Nanobody design against a TACK-group class I SAM-dependent methyltransferase

This site asks a binder to cover a hydrophobic patch bordered by charges of both signs. On the target, a class I SAM-dependent methyltransferase from the TACK group of archaea, helices and adjoining loops place leucine, isoleucine and methionine close to glutamate, lysine and arginine. A nanobody has to shield the greasy side chains while leaving the polar groups with water or a partner. Every structure and binding outcome here comes from prediction, and none from measurement.

Target sequence: MKVFYKPSKIDVMMKYNLTSRGYDELYGEEQIEKCLEVRREIKTLKDKTVLDIGCGTGIIEGMLLEAKHIIGLDISIEMIKIAKNKYKGDYVISWINADAENLPIKSESIDISLMITVMQNIPNPLNALREIERTLKIGGEAIVTYPKAHYKPEEILEDTSKLEFLKNIGFKTTCTKDIIVKLKNGGIGKRNLYKD

Starting nanobody: QVQLVESGGGLVQAGDSLTLSCAASGRTHLINFMGWFRQHPGKEREFVASINSFGGKTYYADSVKGRFTISRDDVKNMVYLQMNSLKPEDTAVYYCAANLPGQNPRDAEGYLYWGQGTQVTVSS

Numbering runs sequentially along each chain and follows no antibody scheme. In the starting model, the binder's CDR1 pairs R27 with the target's E29 and E33. In CDR2, N52 hydrogen-bonds to the backbone of target G62, and F54 rests against target L36, R39 and M63. CDR3 lays L100 and P101 against target Y23 and I32 and extends to the loop around target K88. All mutations are in the binder, and each candidate is made from and compared with the parent sequence, meaning the best design so far.

Candidate 1. The predicted binding verdict on G55Y is much worse. In the parent, this CDR2 glycine only grazes the target's E66; with tyrosine, the model cannot place the nanobody confidently. The ring may find no room, or the loop may need a backbone shape that glycine adopts more easily than other residues. The parent sequence is unchanged.

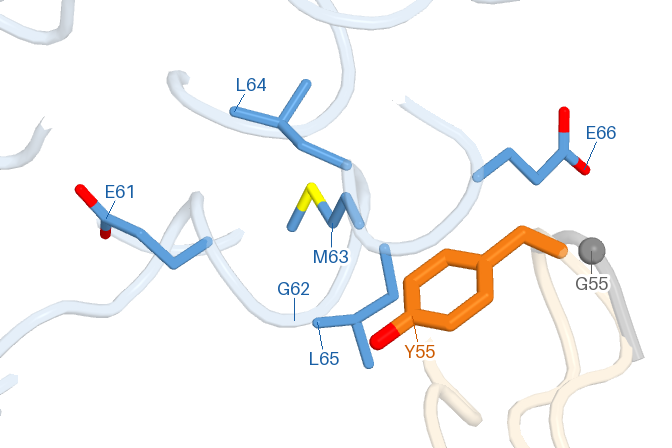
G55Y near target residues E61 to E66, with the variant laid onto the parent's pose; close-ups show the old side chain in gray, the new one in orange and target residues in blue. These views use one predicted model apiece and draw its polar contacts as dashes; the discussion ignores those that don't recur across predictions.

Candidate 2. Checked in silico, L100E/Q103Y looks like a wash. In CDR3, L100 lies against the target's Y23 and I32, and Q103 against Y23. After the mutations the pose shifts, E100 only brushes I32, and Y103 makes no lasting contact. Glutamate is a poor chemical match for isoleucine, so the level result suggests that the original packing is not essential, although one mutation could be offsetting the other. Neither is kept.

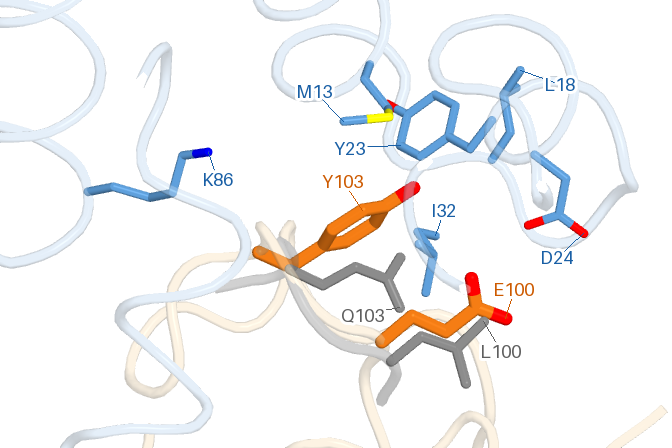
L100E/Q103Y, with target residues including Y23, D24, I32 and K86.

Candidate 3. When R106D is introduced into the parent sequence, predicted binding declines. R106, in CDR3, forms a salt bridge with the target's D90 and a hydrogen bond to the backbone of K88. Aspartate can provide neither and would bring a negative charge toward D90, which plausibly explains why the variant has no reliable pose. Arginine stays.

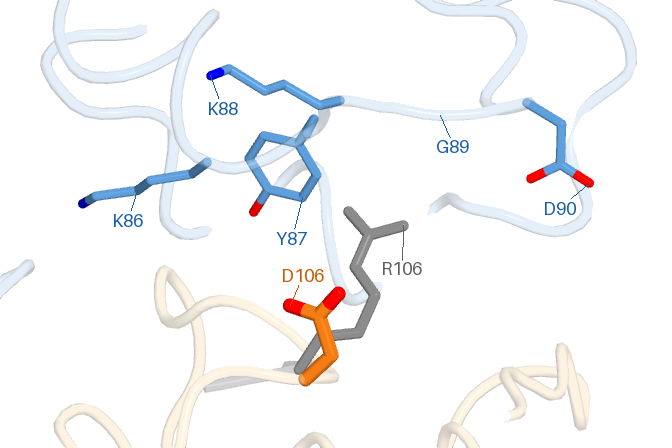
R106D beside the target stretch from K86 to D90.

Candidate 4. The F54M variant's computed affinity drops sharply. The parent's CDR2 phenylalanine sits against the target's L36, R39 and M63, whereas the methionine variant has no dependable placement. Methionine is also hydrophobic, so greasiness alone seems insufficient. A flat, rigid ring probably covers these side chains better than a flexible chain does. The mutation is dropped.

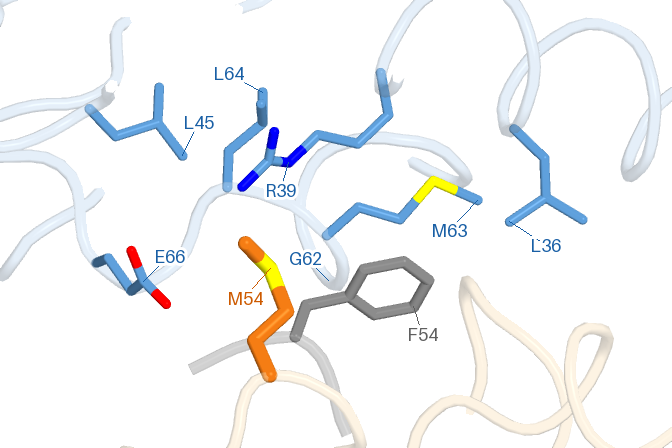
F54M laid onto the parent's pose, with target residues including L36, R39 and M63.

Candidate 5. For F54Y/N104D, the modelled verdict is weaker binding, and the pose is again uncertain. Tyrosine preserves the ring at position 54 but adds a hydroxyl, which may be awkward to bury near the target's L36 and M63. In CDR3, aspartate adds a negative charge where N104 lightly touches target N85 and K86. Either mutation could be responsible, and both are set aside.

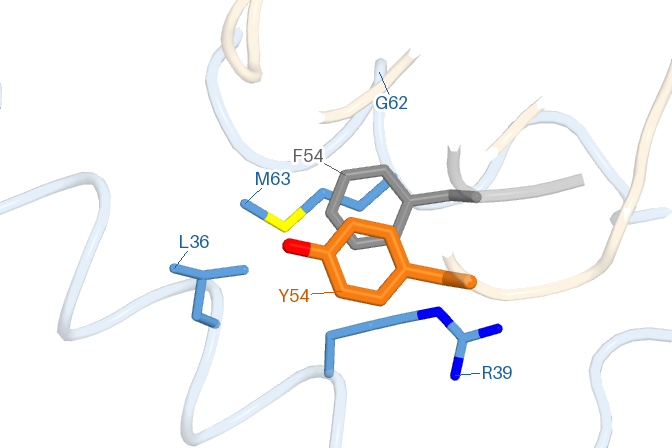
F54Y with target residues L36, R39, G62 and M63.

Candidate 6. In silico, N104R looks like a large upgrade. Where asparagine only skims the target's N85 and K86, arginine packs against K86. Both side chains are positive, so this is no salt bridge; their long hydrocarbon segments may lie together while the charged tips reach water. The pose also shifts. The binder's K57 gains a hydrogen bond to the backbone of target L65, and its Y59 and P105 settle against target Y91. Hydrogen bonds are lost from binder H29 to target E33, from Y59 to target D90, and from R106 to the target's K88 backbone. The benefit may owe as much to this reseating as to the arginine's own contact. The N104R design becomes the parent sequence.

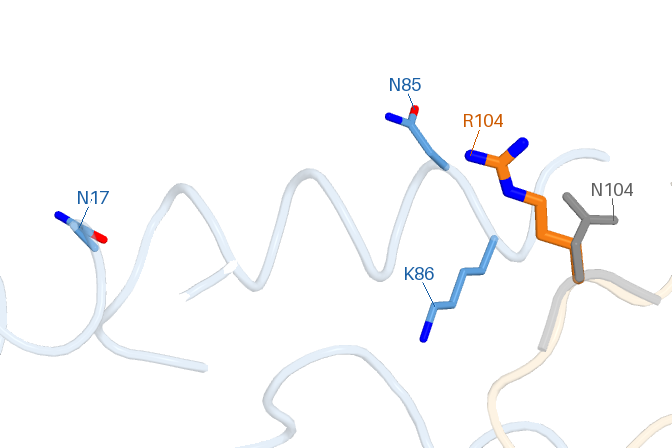
N104R with target residues N17, N85 and K86.

Candidate 7. With T28I/L30I added to the new parent, predicted binding holds steady. Both positions are in CDR1, and position 28 has no persistent target contact as either residue. L30 skims the target's I32, E33 and L36, while I30 rests more firmly on I32. The binder also regains the hydrogen bond from H29 to target E33, and its L100 and P101 engage target Y23. These extra contacts bring no clear benefit, so the mutations are not carried forward.

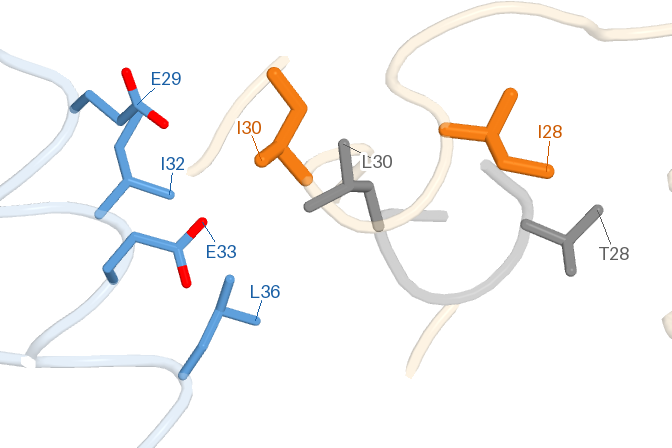
T28I/L30I with target residues E29, I32, E33 and L36.

Candidate 8. The N32L/Y59W variant's expected affinity falls steeply, and no trustworthy pose emerges. In the parent, the binder's N32 in CDR1 lies against target G62, and its Y59 in CDR2 against target Y91. Leucine removes a polar amide beside exposed target backbone, while tryptophan puts a larger ring into an existing aromatic contact. Either could spoil the fit, and this pair cannot show which. The parent sequence stands.

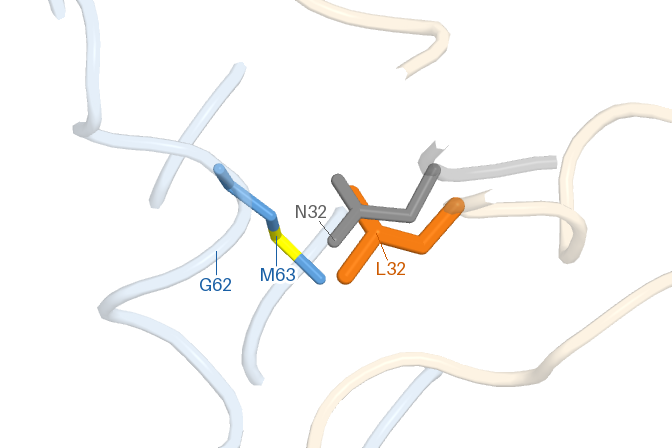
N32L with target residues G62 and M63.

Candidate 9. The computed verdict on H29R/L30I is that binding stays about level. The binder's H29, in CDR1, only grazes target E33 and L36. Arginine forms a salt bridge with E33 but also comes close to the target's positive R40, so attraction and repulsion may cancel. I30 touches the target as lightly as L30 does, and binder L100 loses its packing on target I32. Neither mutation is adopted.

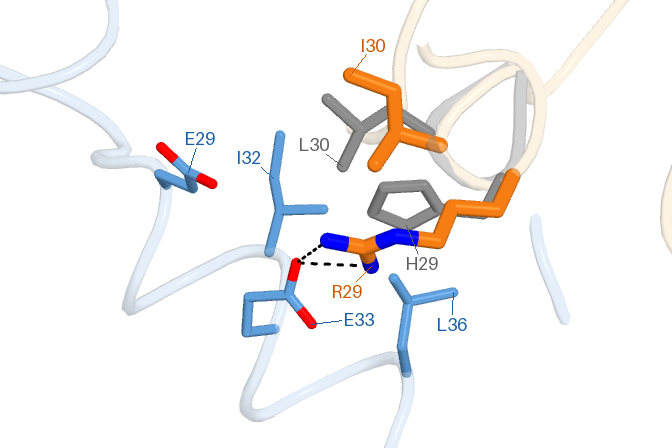
H29R/L30I, with the old binder laid onto the new pose, beside target residues E29, I32, E33 and L36.

Candidate 10. Run through the model, N52F/G55R looks like a major downgrade, with no convincing pose. Phenylalanine cannot make the side-chain hydrogen bond that N52 offers to the backbone of target G62. Arginine at 55 might seem a natural partner for the target's nearby E66, but like the earlier tyrosine it puts a large side chain where there was none. Both CDR2 mutations are plausible causes, and both are discarded.

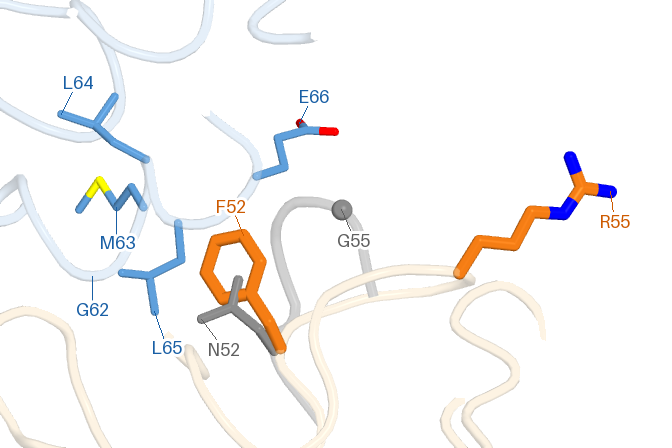
N52F/G55R laid onto the parent's pose, beside target residues G62 to E66.

Candidate 11. When N99L/R104N enters the parent sequence, modelled binding declines severely and the pose becomes unreliable. Restoring asparagine at 104 removes the arginine that packs on target K86, which should give back the earlier gain. N99 has no steady target contact, but it may help shape CDR3, so leucine there could add to the damage. Its share cannot be separated, and the parent keeps N99 and R104.

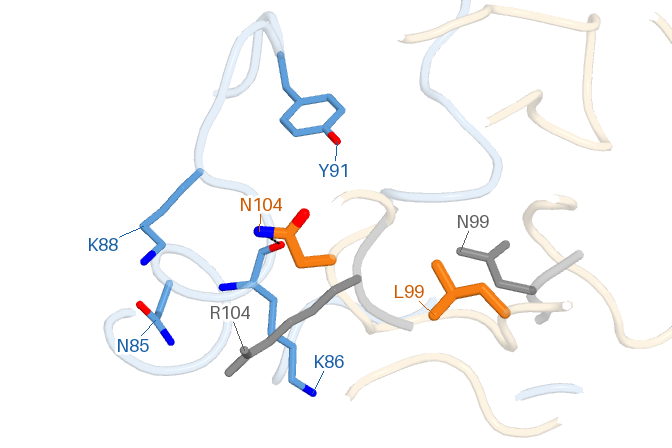
N99L/R104N with target residues N85, K86, K88 and Y91.

Candidate 12. The D107E variant's predicted affinity decreases. Neither residue makes lasting contact with the target, so the interface contacts do not explain the loss. The charge is unchanged, and one possibility is that the shorter aspartate better supports the conformation of CDR3. D107 is retained.

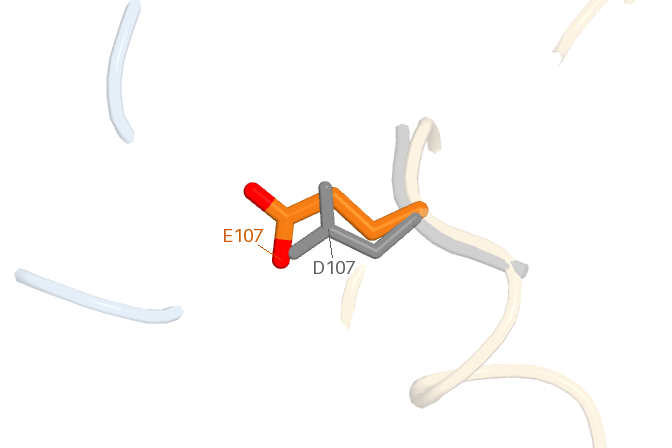
D107E, with no target residue close enough to be drawn.

Candidate 13. For Q103R/L112N, the predicted verdict is improved binding. In the current parent, neither CDR3 position holds a steady target contact, and neither gains one. The pair adds a positive charge and replaces a hydrophobic side chain with a polar one, perhaps affecting loop shape or longer-range electrostatics. The contacts do not account for the gain, and neither mutation can be credited alone. Both join N104R in the parent sequence.

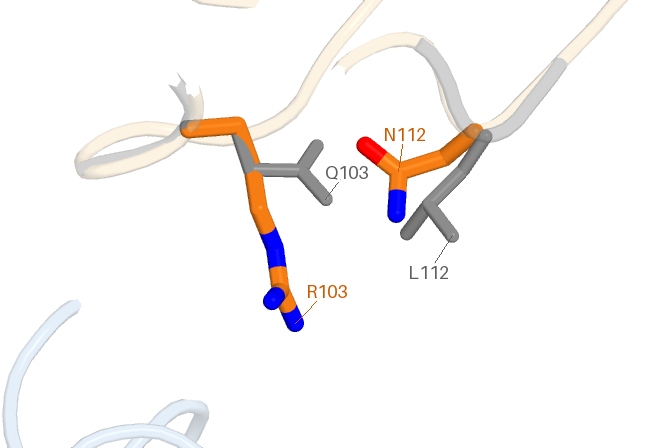
Q103R/L112N, with no target residue near enough to appear.

Candidate 14. Checked computationally, N52F alone looks like a large downgrade. The ring does pack against the target's G62, M63 and L65, but the hydrogen bond to the G62 backbone is gone. The binder's N32 also loses its contact with G62, and its K57 loses both packing and a backbone hydrogen bond with target L65. The bulky ring seems to displace neighbouring contacts worth more than its own. This mutation could therefore be enough to explain candidate 10, leaving the effect of G55R unknown. N52 stays.

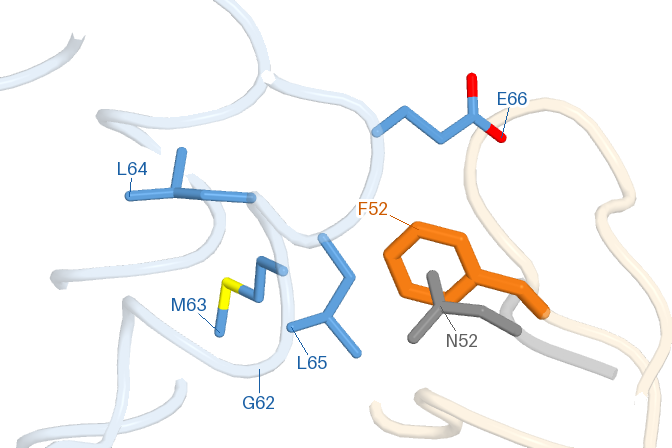
N52F beside target residues G62, M63, L64, L65 and E66.

Candidate 15. When L30I is introduced by itself, predicted binding is essentially unchanged. Leucine and isoleucine both just brush the target's I32, E33 and L36. Together with candidates 7 and 9, this suggests a peripheral CDR1 position that accepts either isomer. The mutation is not kept.

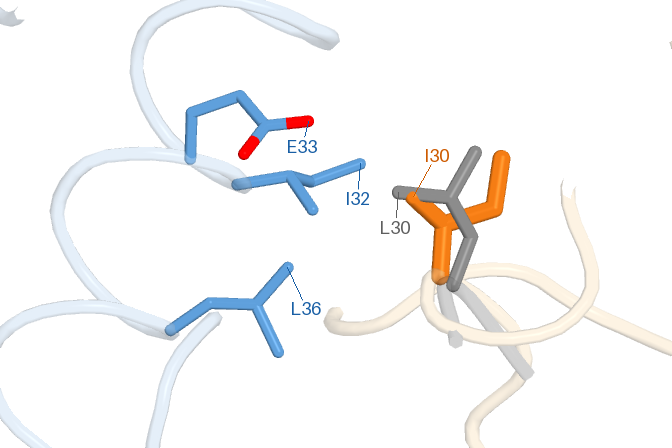
L30I with target residues I32, E33 and L36.

The best design overall is candidate 13, which carries Q103R/N104R/L112N. It is predicted to bind far better than the starting nanobody, and the model has moderate confidence in its interface.

Final nanobody: QVQLVESGGGLVQAGDSLTLSCAASGRTHLINFMGWFRQHPGKEREFVASINSFGGKTYYADSVKGRFTISRDDVKNMVYLQMNSLKPEDTAVYYCAANLPGRRPRDAEGYNYWGQGTQVTVSS

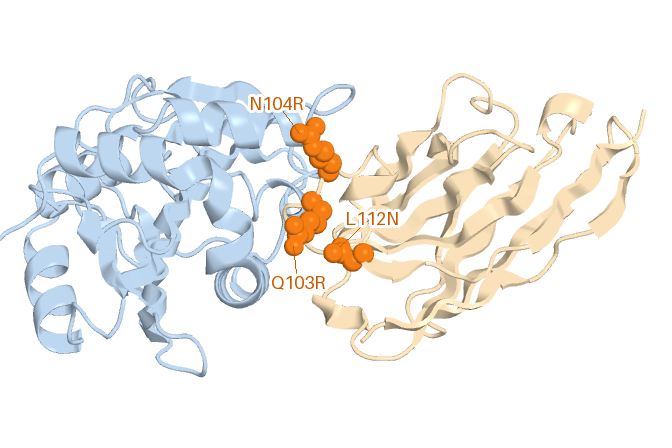
The final complex, with the target in pale blue, the binder in pale orange and the side chains that differ from the start as orange spheres.

The predictions favor a binder that keeps phenylalanine at 54 against the target's L36, R39 and M63, with a small polar residue at 52 to hydrogen-bond to the target's G62 backbone. In the final model, the binder's N32 also bonds to that backbone, its F33 and K57 cover target L65, and its L100 and P101 rest on target I32. The clearest gain comes from a long arginine at 104 along target K86, despite the like charge of nearby K88, in a pose that brings binder Y59 and P105 onto target Y91. Binder R27 pairs with the target's E29 and E33, while the mutations tried at binder positions 28 to 30 add no clear benefit.

Away from direct contact, the predictions favor keeping D107 and taking R103 and N112 as a pair. They argue against a bulky ring at 52 or 55, methionine at 54 and charge reversal at 106. New packing or a new salt bridge is best judged by what it displaces and by the charges around it.